# Reading mutations in a nanobody against a HicB-like antitoxin

The target is a HicB-like antitoxin domain-containing protein from Thermus.

Target sequence: MKGMRYTVVLRPDPETPGVWLAEVPALPWCATFGHSPEEALENAKDALEAALEALEALGEAPPPDVTVAQISLDAA

Starting nanobody, numbered sequentially: QLQLVESGGGLVQAGGSMRLSCAASRNHDFYWAGWHRQAPGKQRELVAKIHDSGITYADSVKGRFTISRDNTKNTVYLQMNSLKVEDTAVYYCAALIYGLGVAYWGQGTQVTVSS

Co-folded model of the target and the binder:
């Protein structure tokens, strides 16, 4: 687990005001939440560690992280 | 609480067949499901796994064992054919489930292949 980096996506829960969802796209079963973006991210660190331990227990190599890109749709 | 329930183990003569089943106690989508086995005095080893678009087998069981999944029952199967004495082990179902962060393991089922 040392030196591993994974992309975390944070977003407000559309169904629960005041809740932030945290997801890890490379580990799609690994999700958590918090009551602020900071809390959700901290909880995601714990969830990520548990998910990597789960993969190790199953004899699975950790997958590579995703690549994130942004696309602009210009009106010009 | 989610549990994985294994069934189908027992005693079988070499050359015979056996089918193991593993069902989730609640309706959940499997991200990853598979079977491991552990013979006495040996380390647990992966036998077969099924993930969205991929299936992997240990070399020692290729061509003899088939893993399959019934999505409508949240159940994973291991069909074991042409069984050998070397296949004798406790077989464990394991899964990763969407929305749940930890691995789930069944309690194991004994498979004994007699000569």

All structures and binding outcomes here are computational estimates, and none has been measured.

## Phenylalanine in place of Trp32

Problem: With the starting nanobody as the template, what does a smaller ring do in CDR1?

Solution: Predicted affinity falls. Trp32 lies against target Leu58 and Glu60 and hydrogen-bonds to the latter. Phenylalanine cannot donate that bond, which may matter in this template, but the mutant's placement is uncertain.

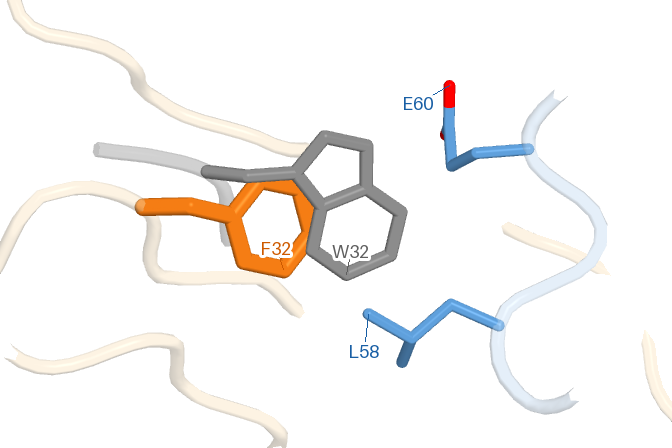
Phenylalanine in place of Trp32 near target Leu58 and Glu60, with the old side chain gray, the new orange and the target's residues blue. Only one of the repeated predictions is pictured each time, with dashes for its possible hydrogen bonds; only those that persist from model to model count as bonds in the text.

## Proline in place of Gly101

Problem: How does CDR3 respond when a flexible residue becomes rigid?

Solution: This mutant comes out far ahead in the prediction and becomes the template. Proline keeps the backbone hydrogen bond to target Trp29 and adds packing against target Ala47, Ala50 and Ala51. Its ring probably suits this nonpolar helical face and may also steady the loop.

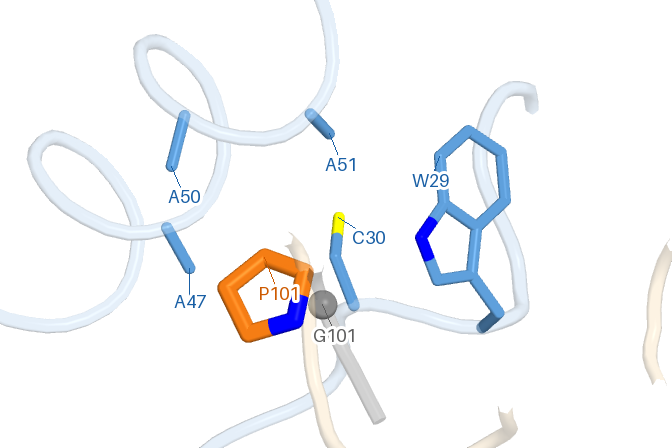
Proline in place of Gly101, with target Trp29, Ala47, Ala50 and Ala51.

## Valine in place of Lys49, phenylalanine in place of Leu96

Problem: What if CDR2 loses a charge while CDR3 gains a ring?

Solution: Predicted affinity falls sharply, and no reliable complex emerges. Valine cannot make Lys49's salt bridge to target Glu60, and phenylalanine may crowd target Trp29 and Leu58, where Leu96 fits. Either could be responsible.

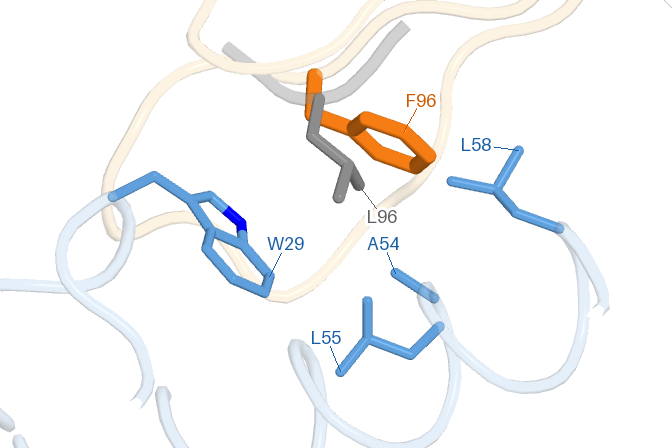
Phenylalanine in place of Leu96, overlaid on the template's pose, with target Trp29 and Leu58.

## Alanine in place of Gly99, methionine in place of Pro101

Problem: How do two larger side chains fare in CDR3?

Solution: They are predicted to be very harmful, leaving the docking uncertain. In the template, both positions bond to target Trp29 through their backbones. Losing proline's fit on the target's alanines or glycine's freedom could upset that arrangement.

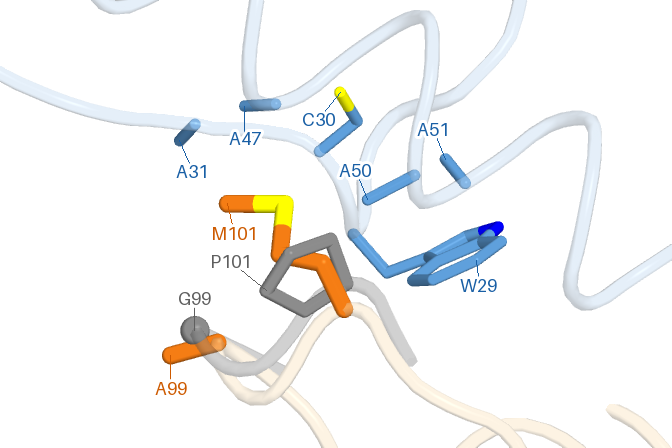
Alanine in place of Gly99 and methionine in place of Pro101, with target Trp29, Ala31 and Ala50.

## Isoleucine in place of Tyr98, lysine in place of Pro101

Problem: What follows from trading two CDR3 rings for a branched chain and a charge?

Solution: The mutant lands far behind in the prediction, without a dependable pose. Tyr98's ring no longer covers target Pro28 and Trp29, and lysine seems a poor match for the target's alanine patch. Their effects cannot be separated.

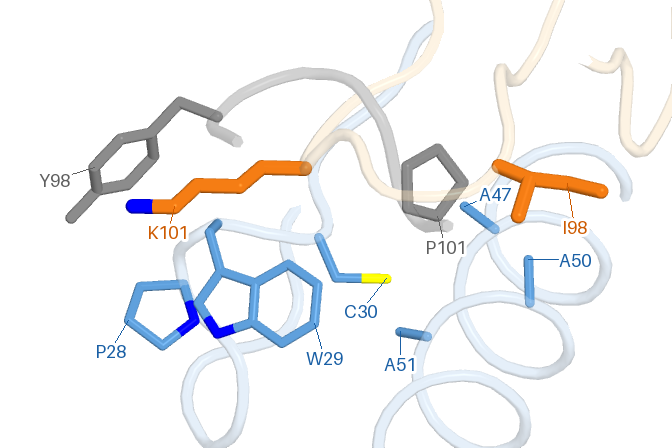
Isoleucine in place of Tyr98 and lysine in place of Pro101, with target Pro28, Trp29 and Ala50.

## Glutamate in place of Ala103

Problem: What does an acid do near the end of CDR3?

Solution: Predicted affinity falls steeply. Ala103 nestles against target Ala54 and Leu58. The mutant cannot be placed reliably, but this nonpolar spot probably offers a carboxylate neither room nor a partner.

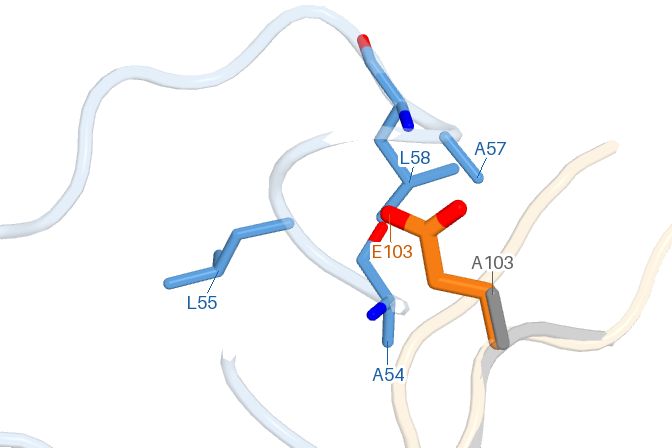
Glutamate in place of Ala103, overlaid on the template's pose, with target Ala54 and Leu58.

## Leucine in place of Trp32, phenylalanine in place of Leu100

Problem: Suppose CDR1 gives up an aromatic residue and CDR3 acquires one?

Solution: The pair is predicted to be harmless, and the template stays. Leu32 touches target Glu60 but not Leu58, and binder His36 loses its hydrogen bond to the Leu58 backbone, so those contacts seem dispensable here. Either residue at position 100 only grazes target Trp29.

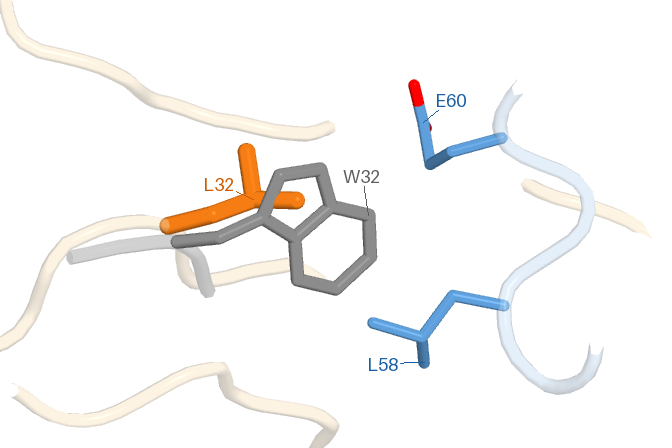
Leucine in place of Trp32, with target Leu58 and Glu60.

## Isoleucine in place of Tyr31, valine in place of Tyr98

Problem: Can branched side chains stand in for tyrosines in CDR1 and CDR3?

Solution: The prediction puts this mutant far behind, with no settled pose. Both tyrosines rest on target Pro28 and Trp29. Flat rings generally pack well against proline and tryptophan, so at least one is probably needed.

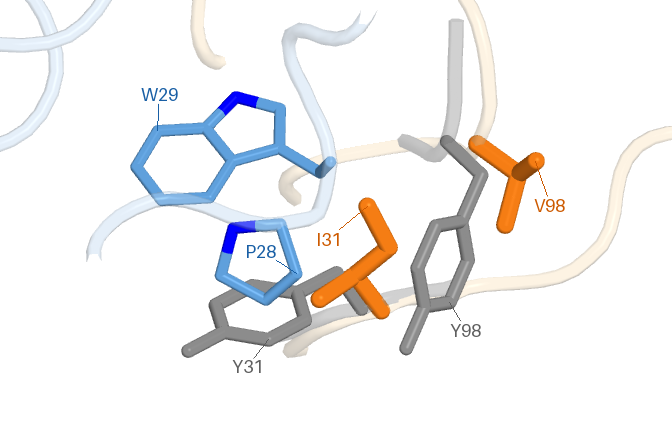
Isoleucine in place of Tyr31 and valine in place of Tyr98, overlaid on the template's pose, with target Pro28 and Trp29.

## Glutamate in place of Lys49, tryptophan in place of Tyr98

Problem: What comes of reversing a CDR2 charge while enlarging a CDR3 ring?

Solution: Predicted affinity falls a long way. The salt bridge to target Glu60 gives way to two neighboring negative charges. Trp98 still covers target Pro28 and Trp29, but binder Pro101 loses contact with target Ala51, and its bond to Trp29 passes to binder Leu100. Repulsion is a plausible cause, though the larger ring may contribute.

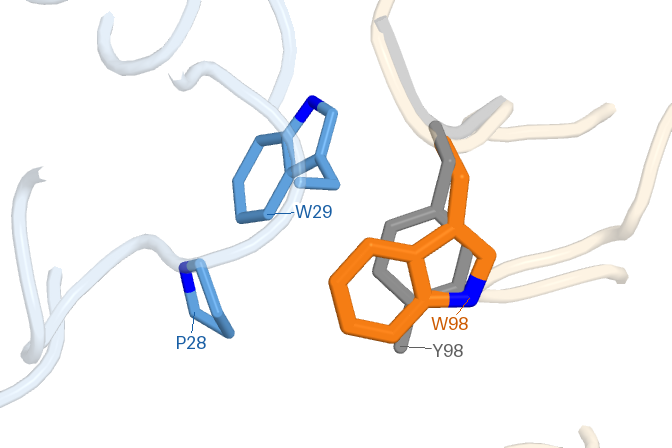
Tryptophan in place of Tyr98, with target Pro28 and Trp29.

## Alanine in place of Ile97

Problem: Does trimming this CDR3 side chain matter?

Solution: Predicted affinity holds steady, and the mutation is not kept. Both residues merely brush target Trp29. Binder Trp32 regains a hydrogen bond to target Glu60 that the current template lacks, without evident benefit.

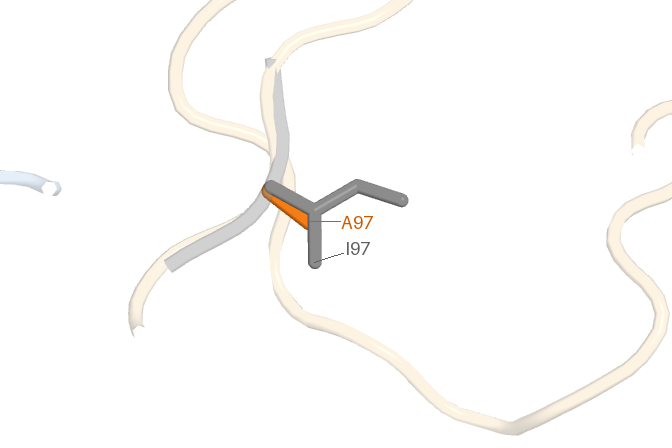
Alanine in place of Ile97, with no target residue close enough to draw.

## Phenylalanine in place of Tyr98

Problem: What happens when this CDR3 ring loses its hydroxyl?

Solution: The mutant comes out level in the prediction, so tyrosine stays. Phenylalanine meets target Pro28 and Trp29 just as tyrosine does, suggesting that the ring does the work.

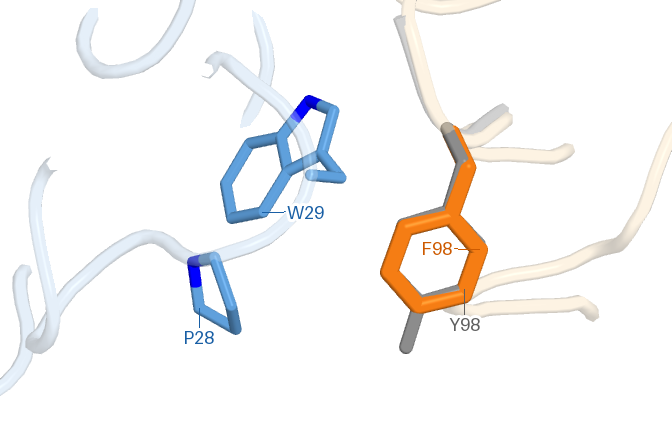
Phenylalanine in place of Tyr98, with target Pro28 and Trp29.

## Glutamate in place of Val102

Problem: How does an acid fare beside the CDR3 proline?

Solution: Predicted affinity rises, making this the template. Valine skims target Ala50 and Ala54, and glutamate skims only Ala54, so contacts do not explain the gain. Unlike position 103, this site may leave a charge exposed to water.

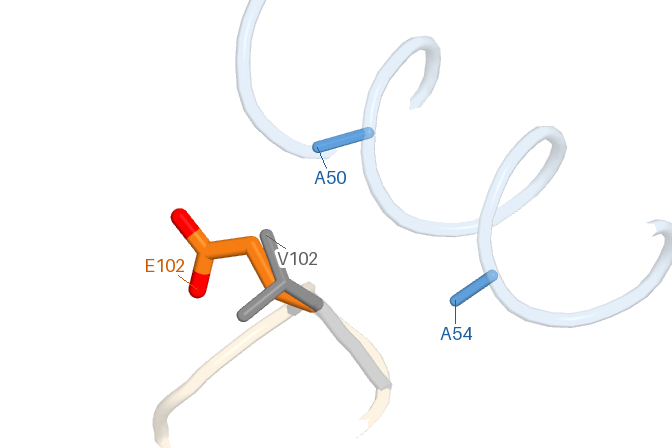
Glutamate in place of Val102, with target Ala50 and Ala54.

## Proline in place of Tyr31, valine in place of Trp32

Problem: What if adjacent CDR1 aromatics both become smaller?

Solution: The change is predicted to be severely harmful, and no trustworthy pose results. It removes the rings that meet target Pro28, Trp29, Leu58 and Glu60, and proline may also reshape the loop. Neither mutation can be blamed alone.

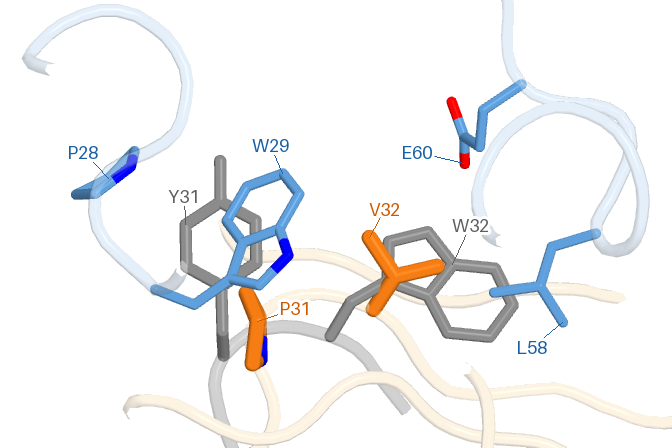
Proline in place of Tyr31 and valine in place of Trp32, with target Pro28, Trp29, Leu58 and Glu60.

## Isoleucine in place of Gly99

Problem: What does added bulk do at this CDR3 glycine?

Solution: It comes out behind in the prediction. The hydrogen bond between its backbone and that of target Trp29 survives, so no lost contact explains the result. A branched residue may strain a conformation that glycine adopts easily.

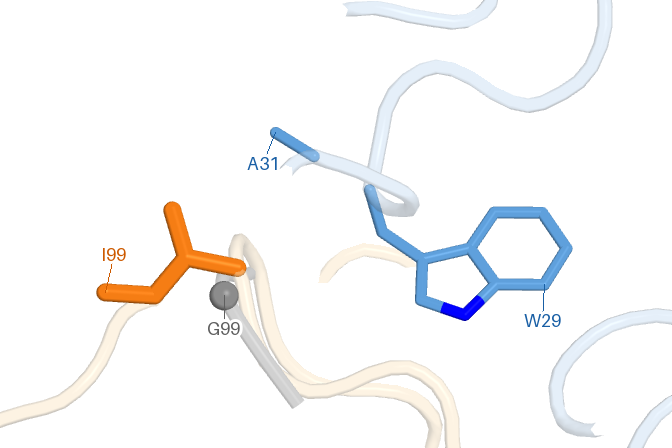
Isoleucine in place of Gly99, with target Trp29 and Ala31.

## Glycine in place of Ser53

Problem: Does extra flexibility in CDR2 make a difference?

Solution: The mutation is predicted to be harmless, but is not carried forward. Neither residue makes lasting contact with the target.

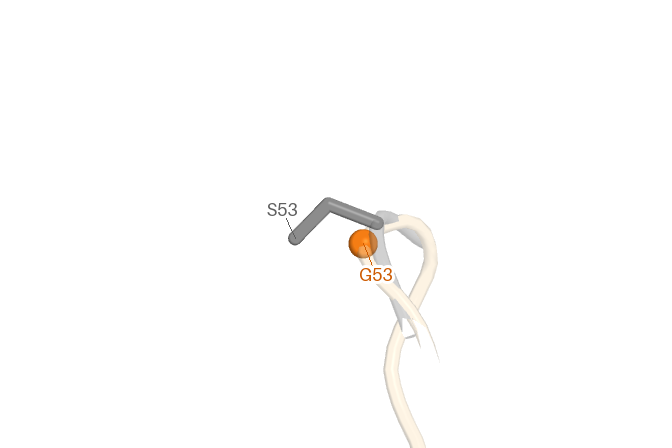
Glycine in place of Ser53, with no target residue close enough to draw.

## Threonine in place of Ile97

Problem: How does a polar side chain fare at this CDR3 position?

Solution: Predicted affinity is about the same, and the template stands. Like alanine, threonine hardly reaches target Trp29, and the bond between binder Trp32 and target Glu60 again returns to little effect.

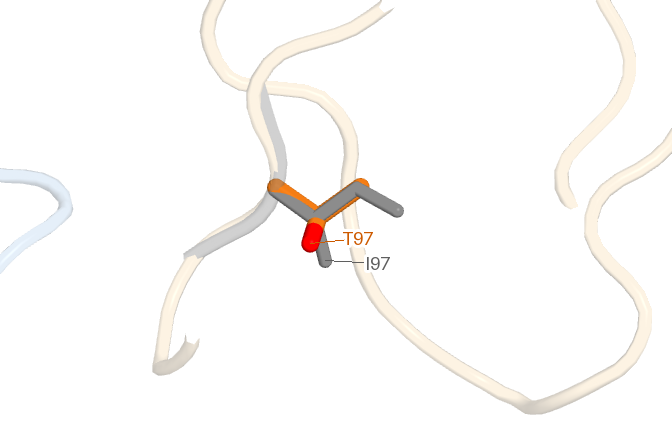
Threonine in place of Ile97, with no target residue close enough to draw.

## Tyrosine in place of Trp32, glycine in place of Ser53

Problem: What if a different CDR1 ring accompanies the CDR2 glycine?

Solution: The prediction is essentially a tie, and neither mutation is kept. Tyrosine preserves the packing against target Leu58 and Glu60, apparently enough in this template, while Gly53 has no steady partner.

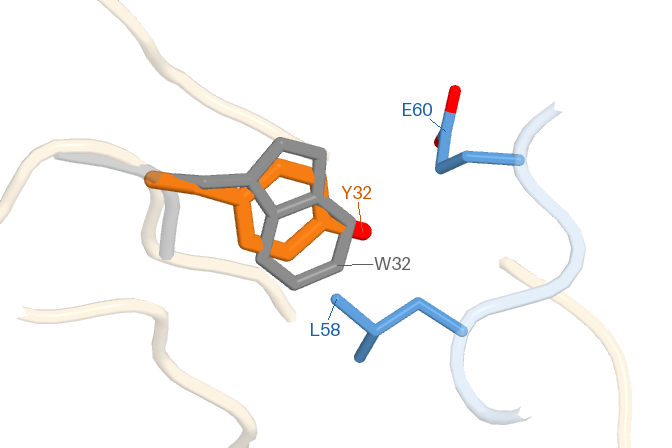
Tyrosine in place of Trp32, with target Leu58 and Glu60.

## Isoleucine in place of Gly54

Problem: What does a bulky side chain do at this CDR2 glycine?

Solution: Predicted affinity scarcely moves, leaving the template unchanged. Neither residue engages the target consistently, which may explain the tolerance.

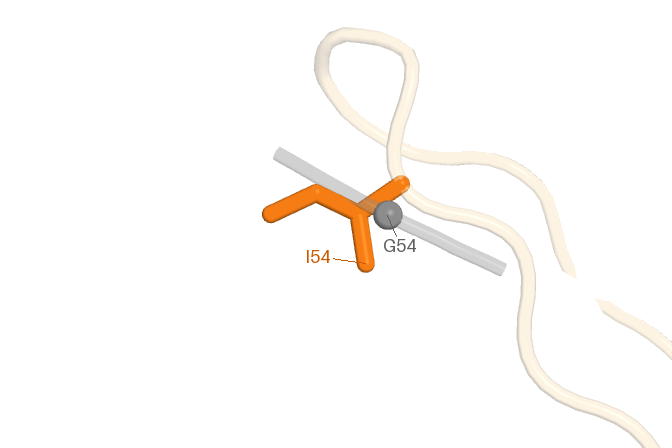
Isoleucine in place of Gly54, with no target residue close enough to draw.

## Valine in place of His28, isoleucine in place of Gly54

Problem: How does that isoleucine fare alongside a CDR1 mutation?

Solution: The pair is predicted to be helpful and joins the template. Neither position holds a target contact, but binder Trp32 gains a hydrogen bond to target Glu60, and binder His51 now leans against that glutamate. Since isoleucine alone is neutral, valine or the combination probably acts indirectly, perhaps through loop shape.

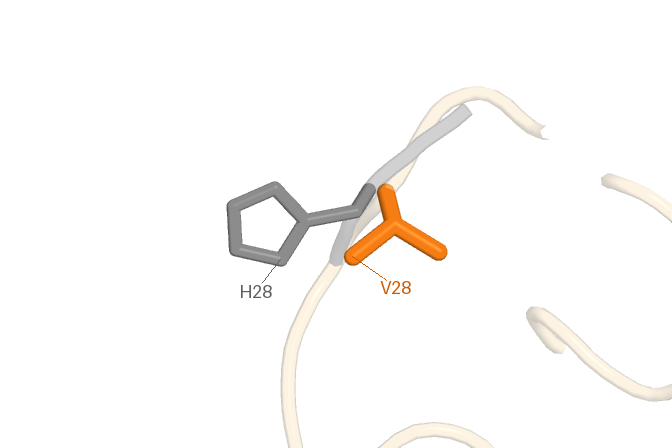
Valine in place of His28, with no target residue close enough to draw.

## What this target wants from a binder

The best design carries valine in place of His28, isoleucine in place of Gly54, proline in place of Gly101 and glutamate in place of Val102. It comes out far ahead of the start in the prediction, with a confidently modelled interface.

Final sequence: QLQLVESGGGLVQAGGSMRLSCAASRNVDFYWAGWHRQAPGKQRELVAKIHDSIITYADSVKGRFTISRDNTKNTVYLQMNSLKVEDTAVYYCAALIYGLPEAYWGQGTQVTVSS

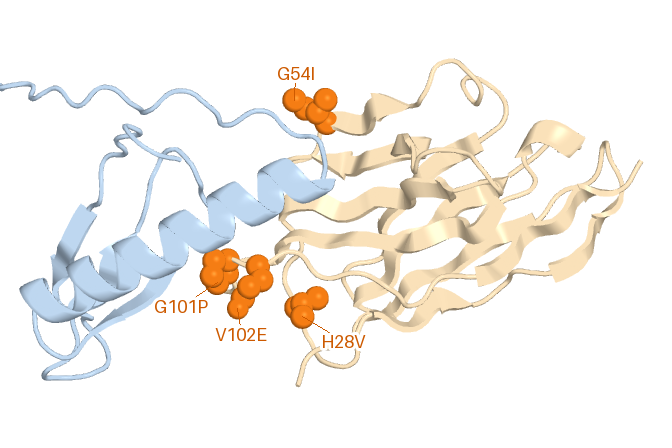
The final complex, with the target pale blue, the binder pale orange and side chains that differ from the start as orange spheres.

The predictions favor proline at binder position 101 against target Ala47, Ala50 and Ala51, and glycine at 99, with both backbones bonded to target Trp29. They favor aromatic rings at 31 and 98 over target Pro28 and Trp29, the hydroxyl at 98 being optional. Binder Leu96, Ala103 and the framework's His36 and Trp105 surround target Leu58, while binder Lys49 pairs with target Glu60. Support for keeping Tyr31, Lys49, Leu96 and the ring at 98 comes from their contacts and from double mutants.

Once Pro101 is present, position 32 accepts tyrosine or leucine in the pairs tried, and positions 53, 54, 97, 100 and 102 also allow change. The predictions argue against bulk at 99, an acid at 103, and combinations that replace Pro101, strip away the rings at 31 and 98, or set a negative charge beside target Glu60.